# Designing a minibinder against a PEP-utilising enzyme domain

A phenylalanine in a loop near the target's N terminus offers a binder both an aromatic ring to lean on and a backbone to hydrogen-bond with. The target is a PEP-utilising enzyme C-terminal domain-containing protein from Streptomyces sp. ISL-100, and the binder is an 81-residue helical minibinder. All structures and binding outcomes here come from computation, not experiment.

Target sequence: MSLPFINDERELDQVFDALAVEHPDAWGVFVETPAAVDRLPQMLGRGISAVNVGTKDLVQFILAADRLNRDAAHFYDTQHASVLGALERVVRTGSAHGVRAKVFSLAQDLDCYRAVLPADTEYMICAHELTQCTDDSPPEEP

Starting binder: SRYFLYLRRLFLEILKSLENASEERVRRARRVLVRLARRLFSSEDEEEEYRRLKRFMEREVDEFLAALRRRRRRRHHHHHH

Backbone model:
């Protein structure tokens, strides 16, 4: 099970305490904010076993591109260099802790993301923004 | 919404994990997950989804606690009065 919108290890501890979690390795997080990108090593240090990138919200917060604010929605860019850098940081941080991150991605972004992210990165493919998501197949077999 | 359905499933799985917990633990879990849902559905355009999810969680806790109380009554049936 993965917790959405956890920003740091302090919030993770508060939720685990409230839920009486005894086995953190049955849990994961969604990384959906710049704070969560920065604090991911500390959250992984709690023994969680799953990392999911909530790319929609991460893009919005990185670029200040609130899609629900019509004046700011045109700044929303899933392929922006700062977004790509944040995605790579999450995937590599996960790998350094033995956790394979799963990146939620629009189908149109897969070519771009695969060009910059490690080859063994897992994807959850969203056919439309947040309306439908399907798990991507594993990379090709050797 | 995809997040709406995900949070519903997450909540139901958490409730299953609390079948031996106190009623206070169950209510505390609801409060934490309602707070996370508020953050996720924070814009004005998402207020209806938040309210629907909150009402869902409240109803599920009421049903869960009622079922737990019935199981406790069955166990106490062996204590004759």
């Amino acid at each position: 099970m993965s917790l959405p919108f956890i920003n740091d290890e302090r919030e993770l501890d508060q939720v685990f305490d409230a839920l009486a979690v005894e086995h953190p390795d049955a849990w994961g997080v969604f990384v959906e904010t710049p704070a969560a990108v920065d604090r991911l090593p500390q959250m992984l240090g709690r023994g969680i076993s799953a990392v999911n990138v909530g790319t929609k919200d991460l893009v919005q917060f990185i670029l200040a591109a609130d899609r629900l604010n019509r004046d700011a929605a045109h700044f929303y860019d899933t392929q922006h260099a700062s977004v790509l850098g944040a995605l790579e940081r999450v995937v590599r941080t996960g790998s350094a802790h033995g956790v394979r991150a799963k990146v939620f991605s629009l189908a149109q972004d897969l070519d771009c993301y695969r060009a910059v992210l490690p080859a063994d990165t897992e994807y959850m493919i969203c056919a439309h923004e947040l309306t439908q998501c399907t798990d991507d197949s594993p990379p090709e077999e050797p | 919404s995809r997040y709406f359905l995900y949070l519903r499933r997450l909540f139901l799985e958490i409730l299953k994990s609390l079948e031996n917990a106190s009623e206070e633990r169950v209510r505390r879990a609801r409060r934490v997950l309602v707070r996370l849902a508020r953050r996720l559905f924070s814009s004005e355009d998402e207020e209806e989804e938040y309210r629907r999810l909150k009402r869902f969680m409240e109803r599920e806790v009421d049903e869960f606690l009622a079922a737990l109380r019935r199981r406790r009554r069955r166990r106490h049936h062996h204590h004759h009065h």

Mutations are always in the binder. Each design is compared with the working design, the best so far.

## Lysine in place of Tyr3, tryptophan in place of Arg39, methionine in place of Glu46

This design ranks far worse, with no reliable pose. Binder Arg39 had gripped the ring and backbone of target Phe5 and paired with target Glu11. Tryptophan cannot form that salt bridge, a plausible cost, though the three mutations cannot be separated.

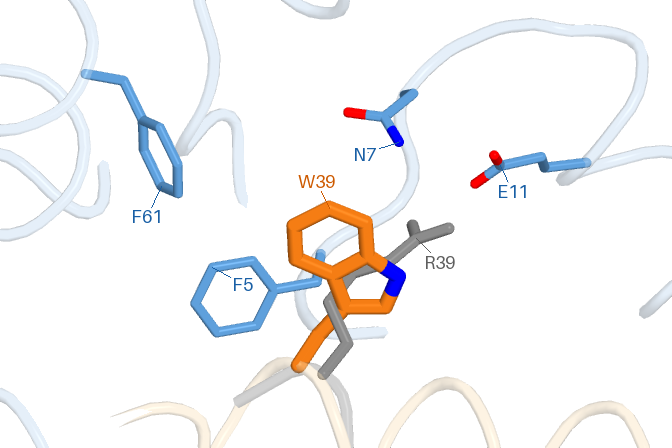
Tryptophan (orange) in place of Arg39 (gray), with target Phe5, Asn7 and Glu11 (blue). These views use one predicted model apiece and draw its polar contacts as dashes; the description keeps to bonds found in a majority of the models.

## Leucine in place of Ile14, valine in place of Arg28, glutamate in place of Asp45

Predicted binding diminishes sharply, and the placement becomes uncertain. Binder Ile14 had rested on target Leu19 and Trp27, and binder Arg28 had paired with target Asp17. Either the altered hydrophobic shape or the lost charge could matter; position 45 had no stable contact.

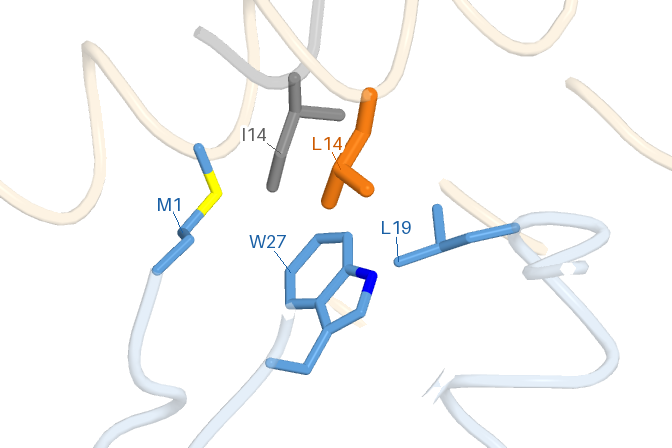
Leucine in place of Ile14, with target Met1, Leu19 and Trp27.

## Phenylalanine in place of Glu13, glutamine in place of Leu18, tyrosine in place of Arg28

These mutations rank far worse and yield no convincing complex. Binder Glu13 had lain against target Met1, while binder Leu18 only grazed target Leu19. Position 28 again loses its charge, a suggestive but unproven cause.

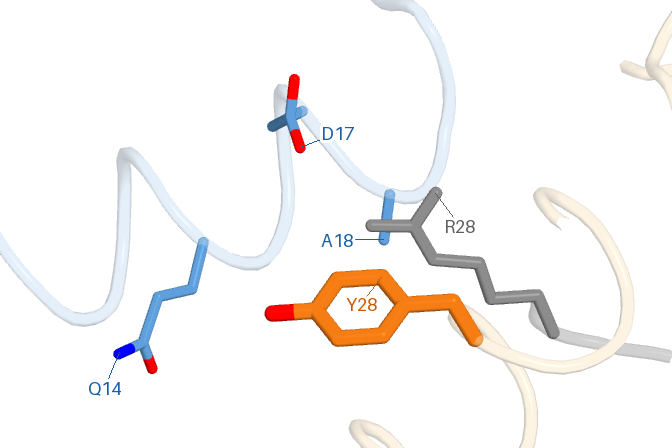
Tyrosine in place of Arg28, with target Gln14, Asp17 and Ala18.

## Lysine in place of Tyr3, lysine in place of Arg28, arginine in place of Ser42

This combination ranks better and becomes the working design. The pose shifts, and binder loop position 42, previously without a steady partner, now forms a salt bridge with target Asp57 and leans on target Phe61. Binder Lys28 preserves the pairing with target Asp17, while position 3 gives up its hydrogen bond to target Glu32. The new loop contacts may explain the gain.

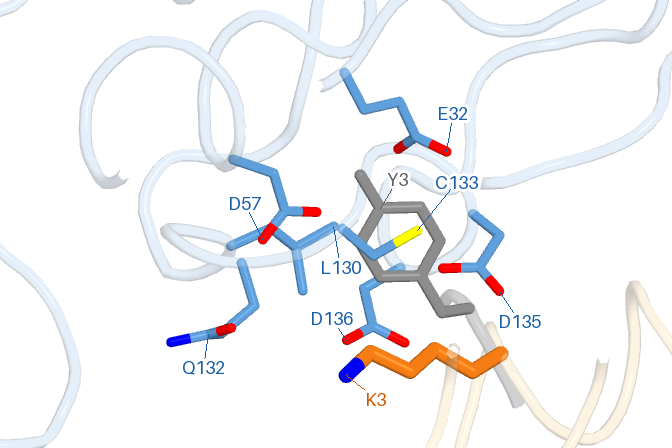
Lysine in place of Tyr3, with target Glu32, Asp57 and Cys133.

## Phenylalanine in place of Val32

Alone, this mutation is predicted to diminish binding greatly, leaving no trustworthy pose. Valine on the binder's second helix had fitted against target Val15 and Ala18. Two helices meeting through such small side chains probably leave no room for a ring.

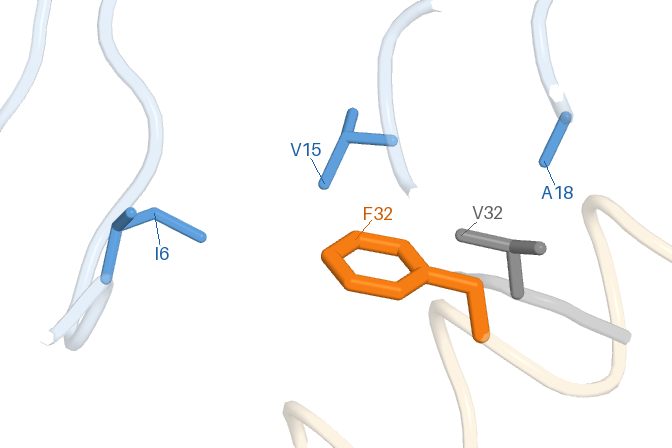
Phenylalanine in place of Val32, with target Ile6, Val15 and Ala18.

## Methionine in place of Ile14, alanine in place of Leu36, arginine in place of Leu40

The design ranks far worse and cannot be placed with confidence. The original side chains covered target Leu19 and Trp27, Pro4, and Phe5, respectively. Reshaping one, shortening another and charging the third probably spoils this nonpolar face.

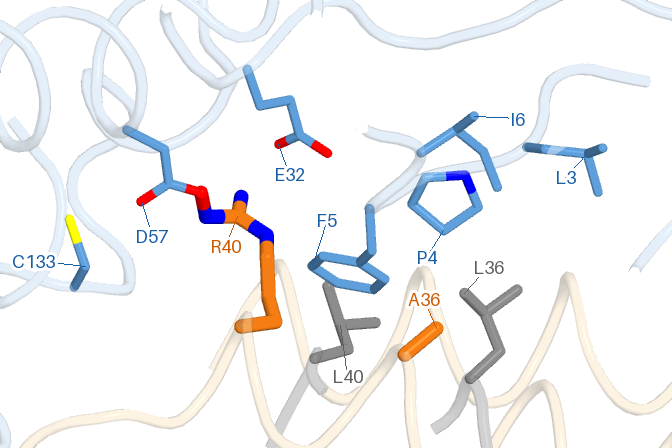
Alanine in place of Leu36 and arginine in place of Leu40, with target Pro4, Phe5 and Ile6.

## Histidine in place of Lys3, serine in place of Tyr6, histidine in place of Arg39

Predicted binding falls steeply, with no dependable pose. Binder Tyr6 had hydrogen-bonded to the backbone of target Ser2 and covered target Phe30, a span serine is unlikely to match. Histidine is also shorter than binder Arg39 and mostly neutral, so either loss could be responsible.

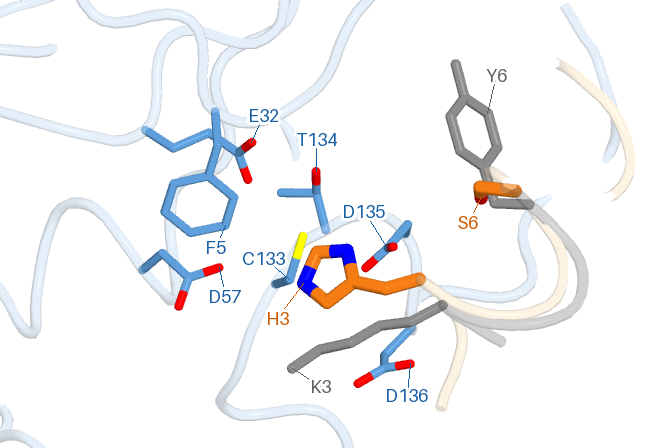
Histidine in place of Lys3 and serine in place of Tyr6, overlaid on the earlier pose, with target Phe5, Glu32 and Asp57.

## Glutamate in place of Lys3, valine in place of Leu7, lysine in place of Arg42

The ranking is essentially unchanged, and the working design stays. Binder Glu3 gains a salt bridge to target Lys56, while binder Lys42 keeps target Phe61 but loses Asp57. Position 7 drops its faint contact with target Pro4. Gains and losses may cancel.

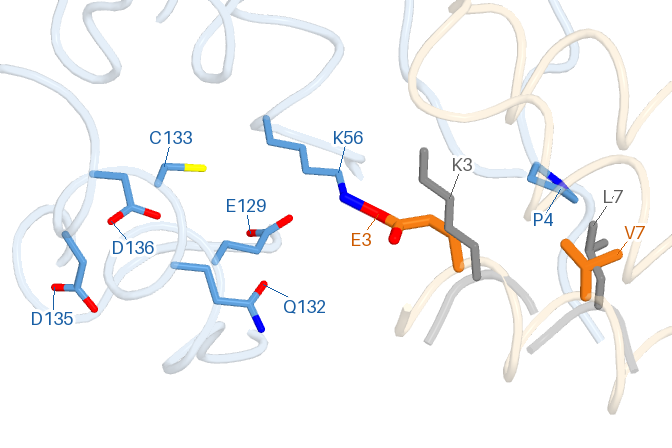
Glutamate in place of Lys3 and valine in place of Leu7, with target Pro4 and Lys56.

## Aspartate in place of Arg42

Reversing this charge ranks worse. The contacts with target Asp57 and Phe61 disappear and the pose shifts. A short acid probably cannot reach the ring and would repel the target's aspartate, which argues for a long, positive side chain here.

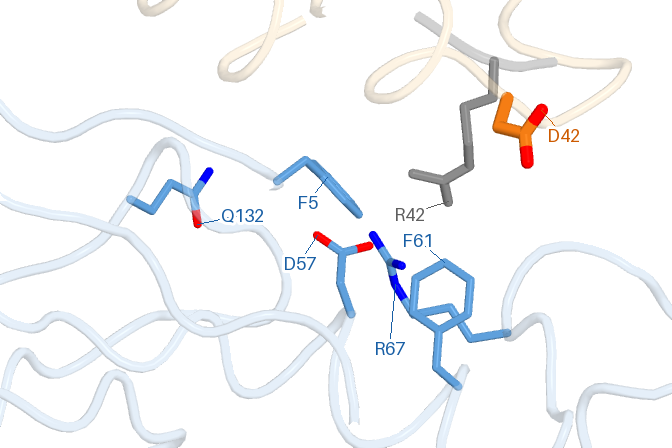
Aspartate in place of Arg42, with target Asp57 and Phe61.

## Arginine in place of Leu7

Arginine is predicted to diminish binding. Where leucine just brushed target Pro4, it contacts Pro4 and Phe5 and pairs with target Glu32. However, the pose moves and binder Arg39 stops resting against target Phe5, so the new contacts may come at the expense of a better one.

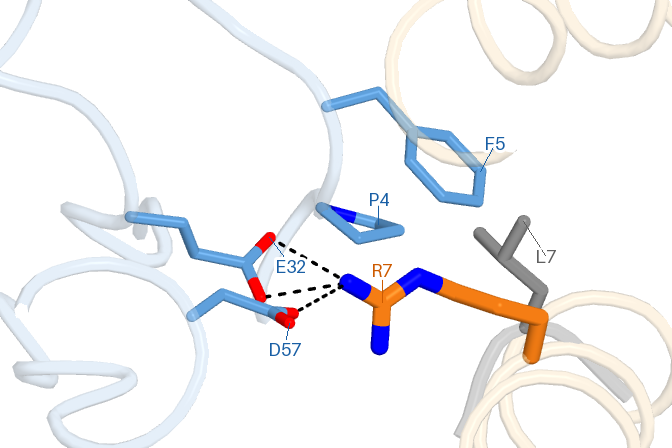
Arginine in place of Leu7, the old binder overlaid on the new pose, with target Pro4, Phe5 and Glu32.

## Tyrosine in place of Ser1

This design ranks worse. Neither side chain holds a steady target contact, and binder Lys3 even gains a salt bridge to target Asp57. The contacts do not explain the decline.

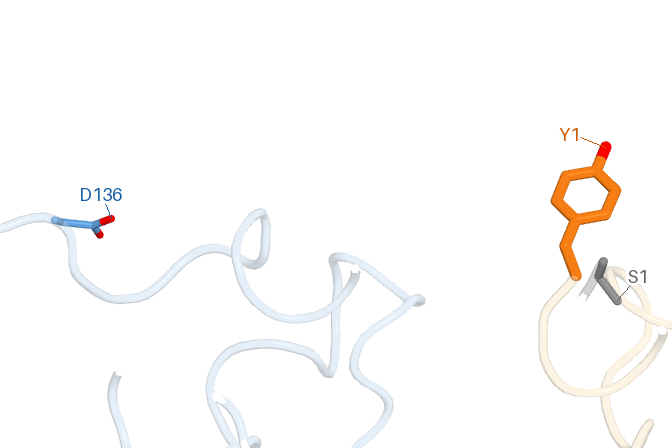
Tyrosine in place of Ser1, with target Asp136.

## Isoleucine in place of Arg39

A large drop in predicted binding follows, and no reliable pose remains. Isoleucine's side chain can neither hydrogen-bond to the backbone of target Phe5 nor pair with target Glu11. This single mutation shows that position 39 matters to the prediction, and the earlier tryptophan and histidine designs fit a need for arginine's reach and charge.

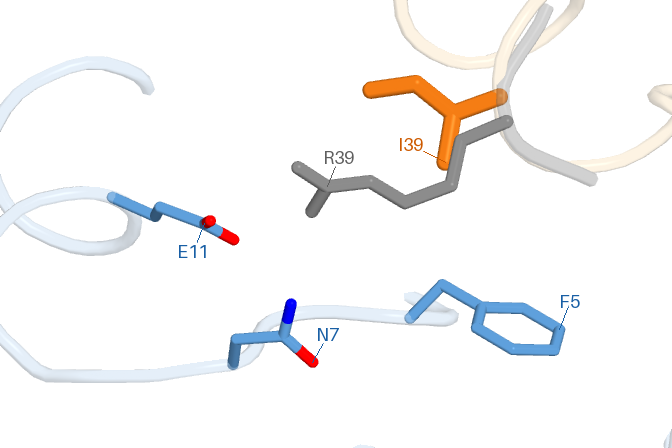
Isoleucine in place of Arg39, overlaid on the earlier pose, with target Phe5, Asn7 and Glu11.

## Methionine in place of Leu7

Methionine ranks far better and is carried forward. Like leucine, it only skims target Pro4, so the contacts do not account for the gain. A flexible, uncharged chain may settle more easily here than the alternatives tried.

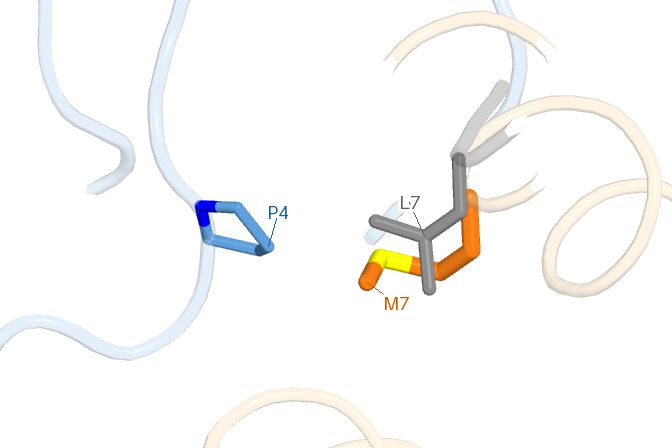
Methionine in place of Leu7, with target Pro4.

## Asparagine in place of Arg25

The shorter side chain ranks worse. Arginine had hydrogen-bonded to the backbone of target Asp17 and Ala18 and lain against target Ala20. Asparagine scarcely meets the two alanines, apparently lacking the reach for this end of the target helix.

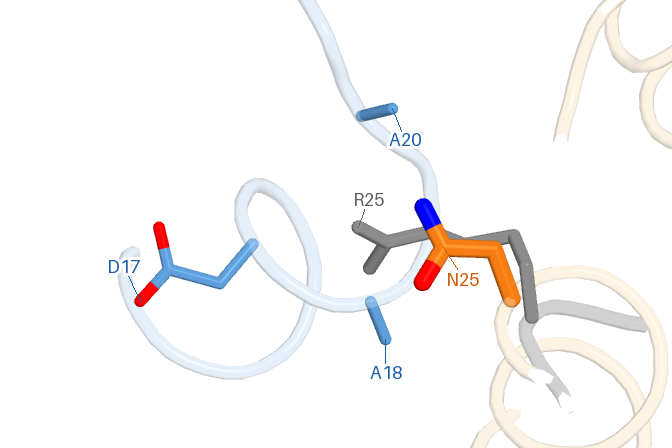
Asparagine in place of Arg25, with target Asp17, Ala18 and Ala20.

## Glutamate in place of Lys3, valine in place of Ile14, arginine in place of Leu36

Together these are predicted to diminish binding. Binder Glu3 pairs with target Lys56, and binder Arg36 reaches target Glu11, Val15 and the Phe5 backbone. But position 36 loses target Ile6, and binder Val14 keeps target Leu19 while losing Trp27. The forfeited hydrophobic contacts may outweigh the polar gains.

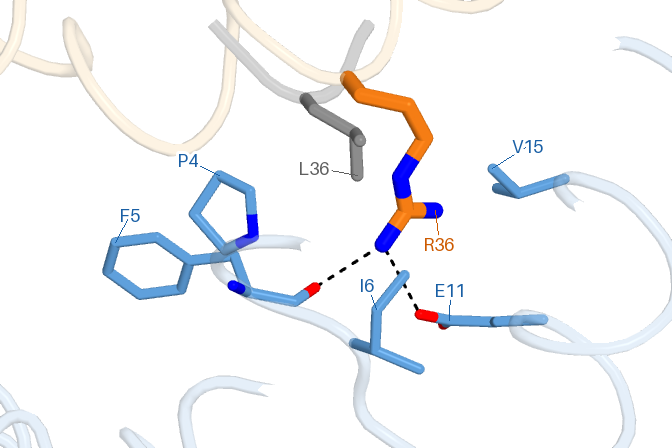
Arginine in place of Leu36, with target Phe5, Ile6, Glu11 and Val15.

## Lysine in place of Ala21, methionine in place of Leu33, histidine in place of Ser43

This set is predicted to boost binding and is kept. Binder Lys21 adds a salt bridge to target Glu22, binder His43 settles against target Leu68, which serine only grazed, and binder Met33 retains target Leu19. The pose shifts, costing binder Arg25 its hydrogen bond to target Ala18. Both loop contacts may help, though neither is tested alone.

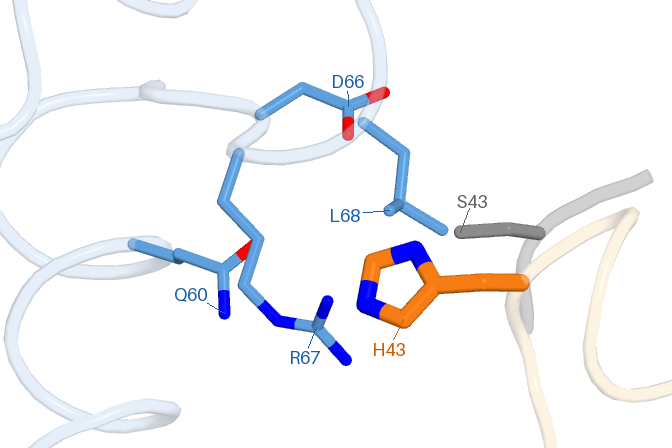
Histidine in place of Ser43, with target Asp66 and Leu68.

## What this target wants from a binder

The best design carries Lys3, Met7, Lys21, Lys28, Met33, Arg42 and His43. It ranks far better than the start, with a confidently predicted interface.

Final binder: SRKFLYMRRLFLEILKSLENKSEERVRKARRVMVRLARRLFRHEDEEEEYRRLKRFMEREVDEFLAALRRRRRRRHHHHHH

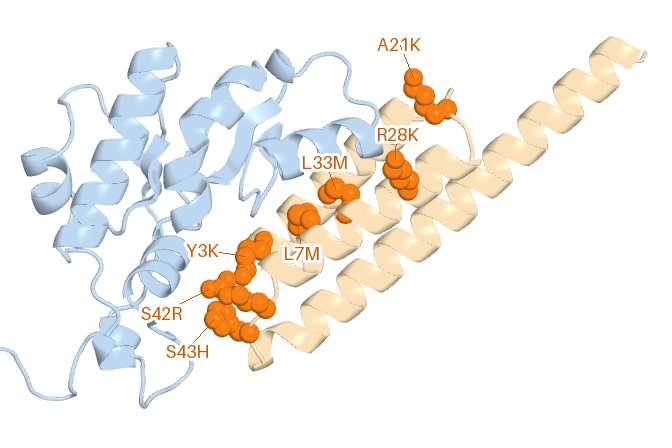
The final complex, target pale blue and binder pale orange, with mutated side chains as orange spheres.

The predictions favor a nonpolar center. Binder Tyr6, Met7, Leu10 and Ile14 cover target Met1, Pro4, Leu19, Trp27 and Phe30, while binder Val32, Met33, Leu36 and Leu40 meet target Phe5, Ile6, Val15, Ala18 and Leu19. Single mutations support a small side chain at 32 and methionine at 7.

Around that center, they favor long, positive side chains: binder Arg39 for target Phe5 and Glu11, Arg42 for target Asp57 and Phe61, and Arg25 for the backbone of target Asp17. Lysines at 21 and 28, facing target Glu22 and Asp17, fit the pattern, though they are tested only in combinations.

The predictions argue against bulk at 32, an acid at 42, shortening 25 or 39, and adding salt bridges at the expense of existing packing.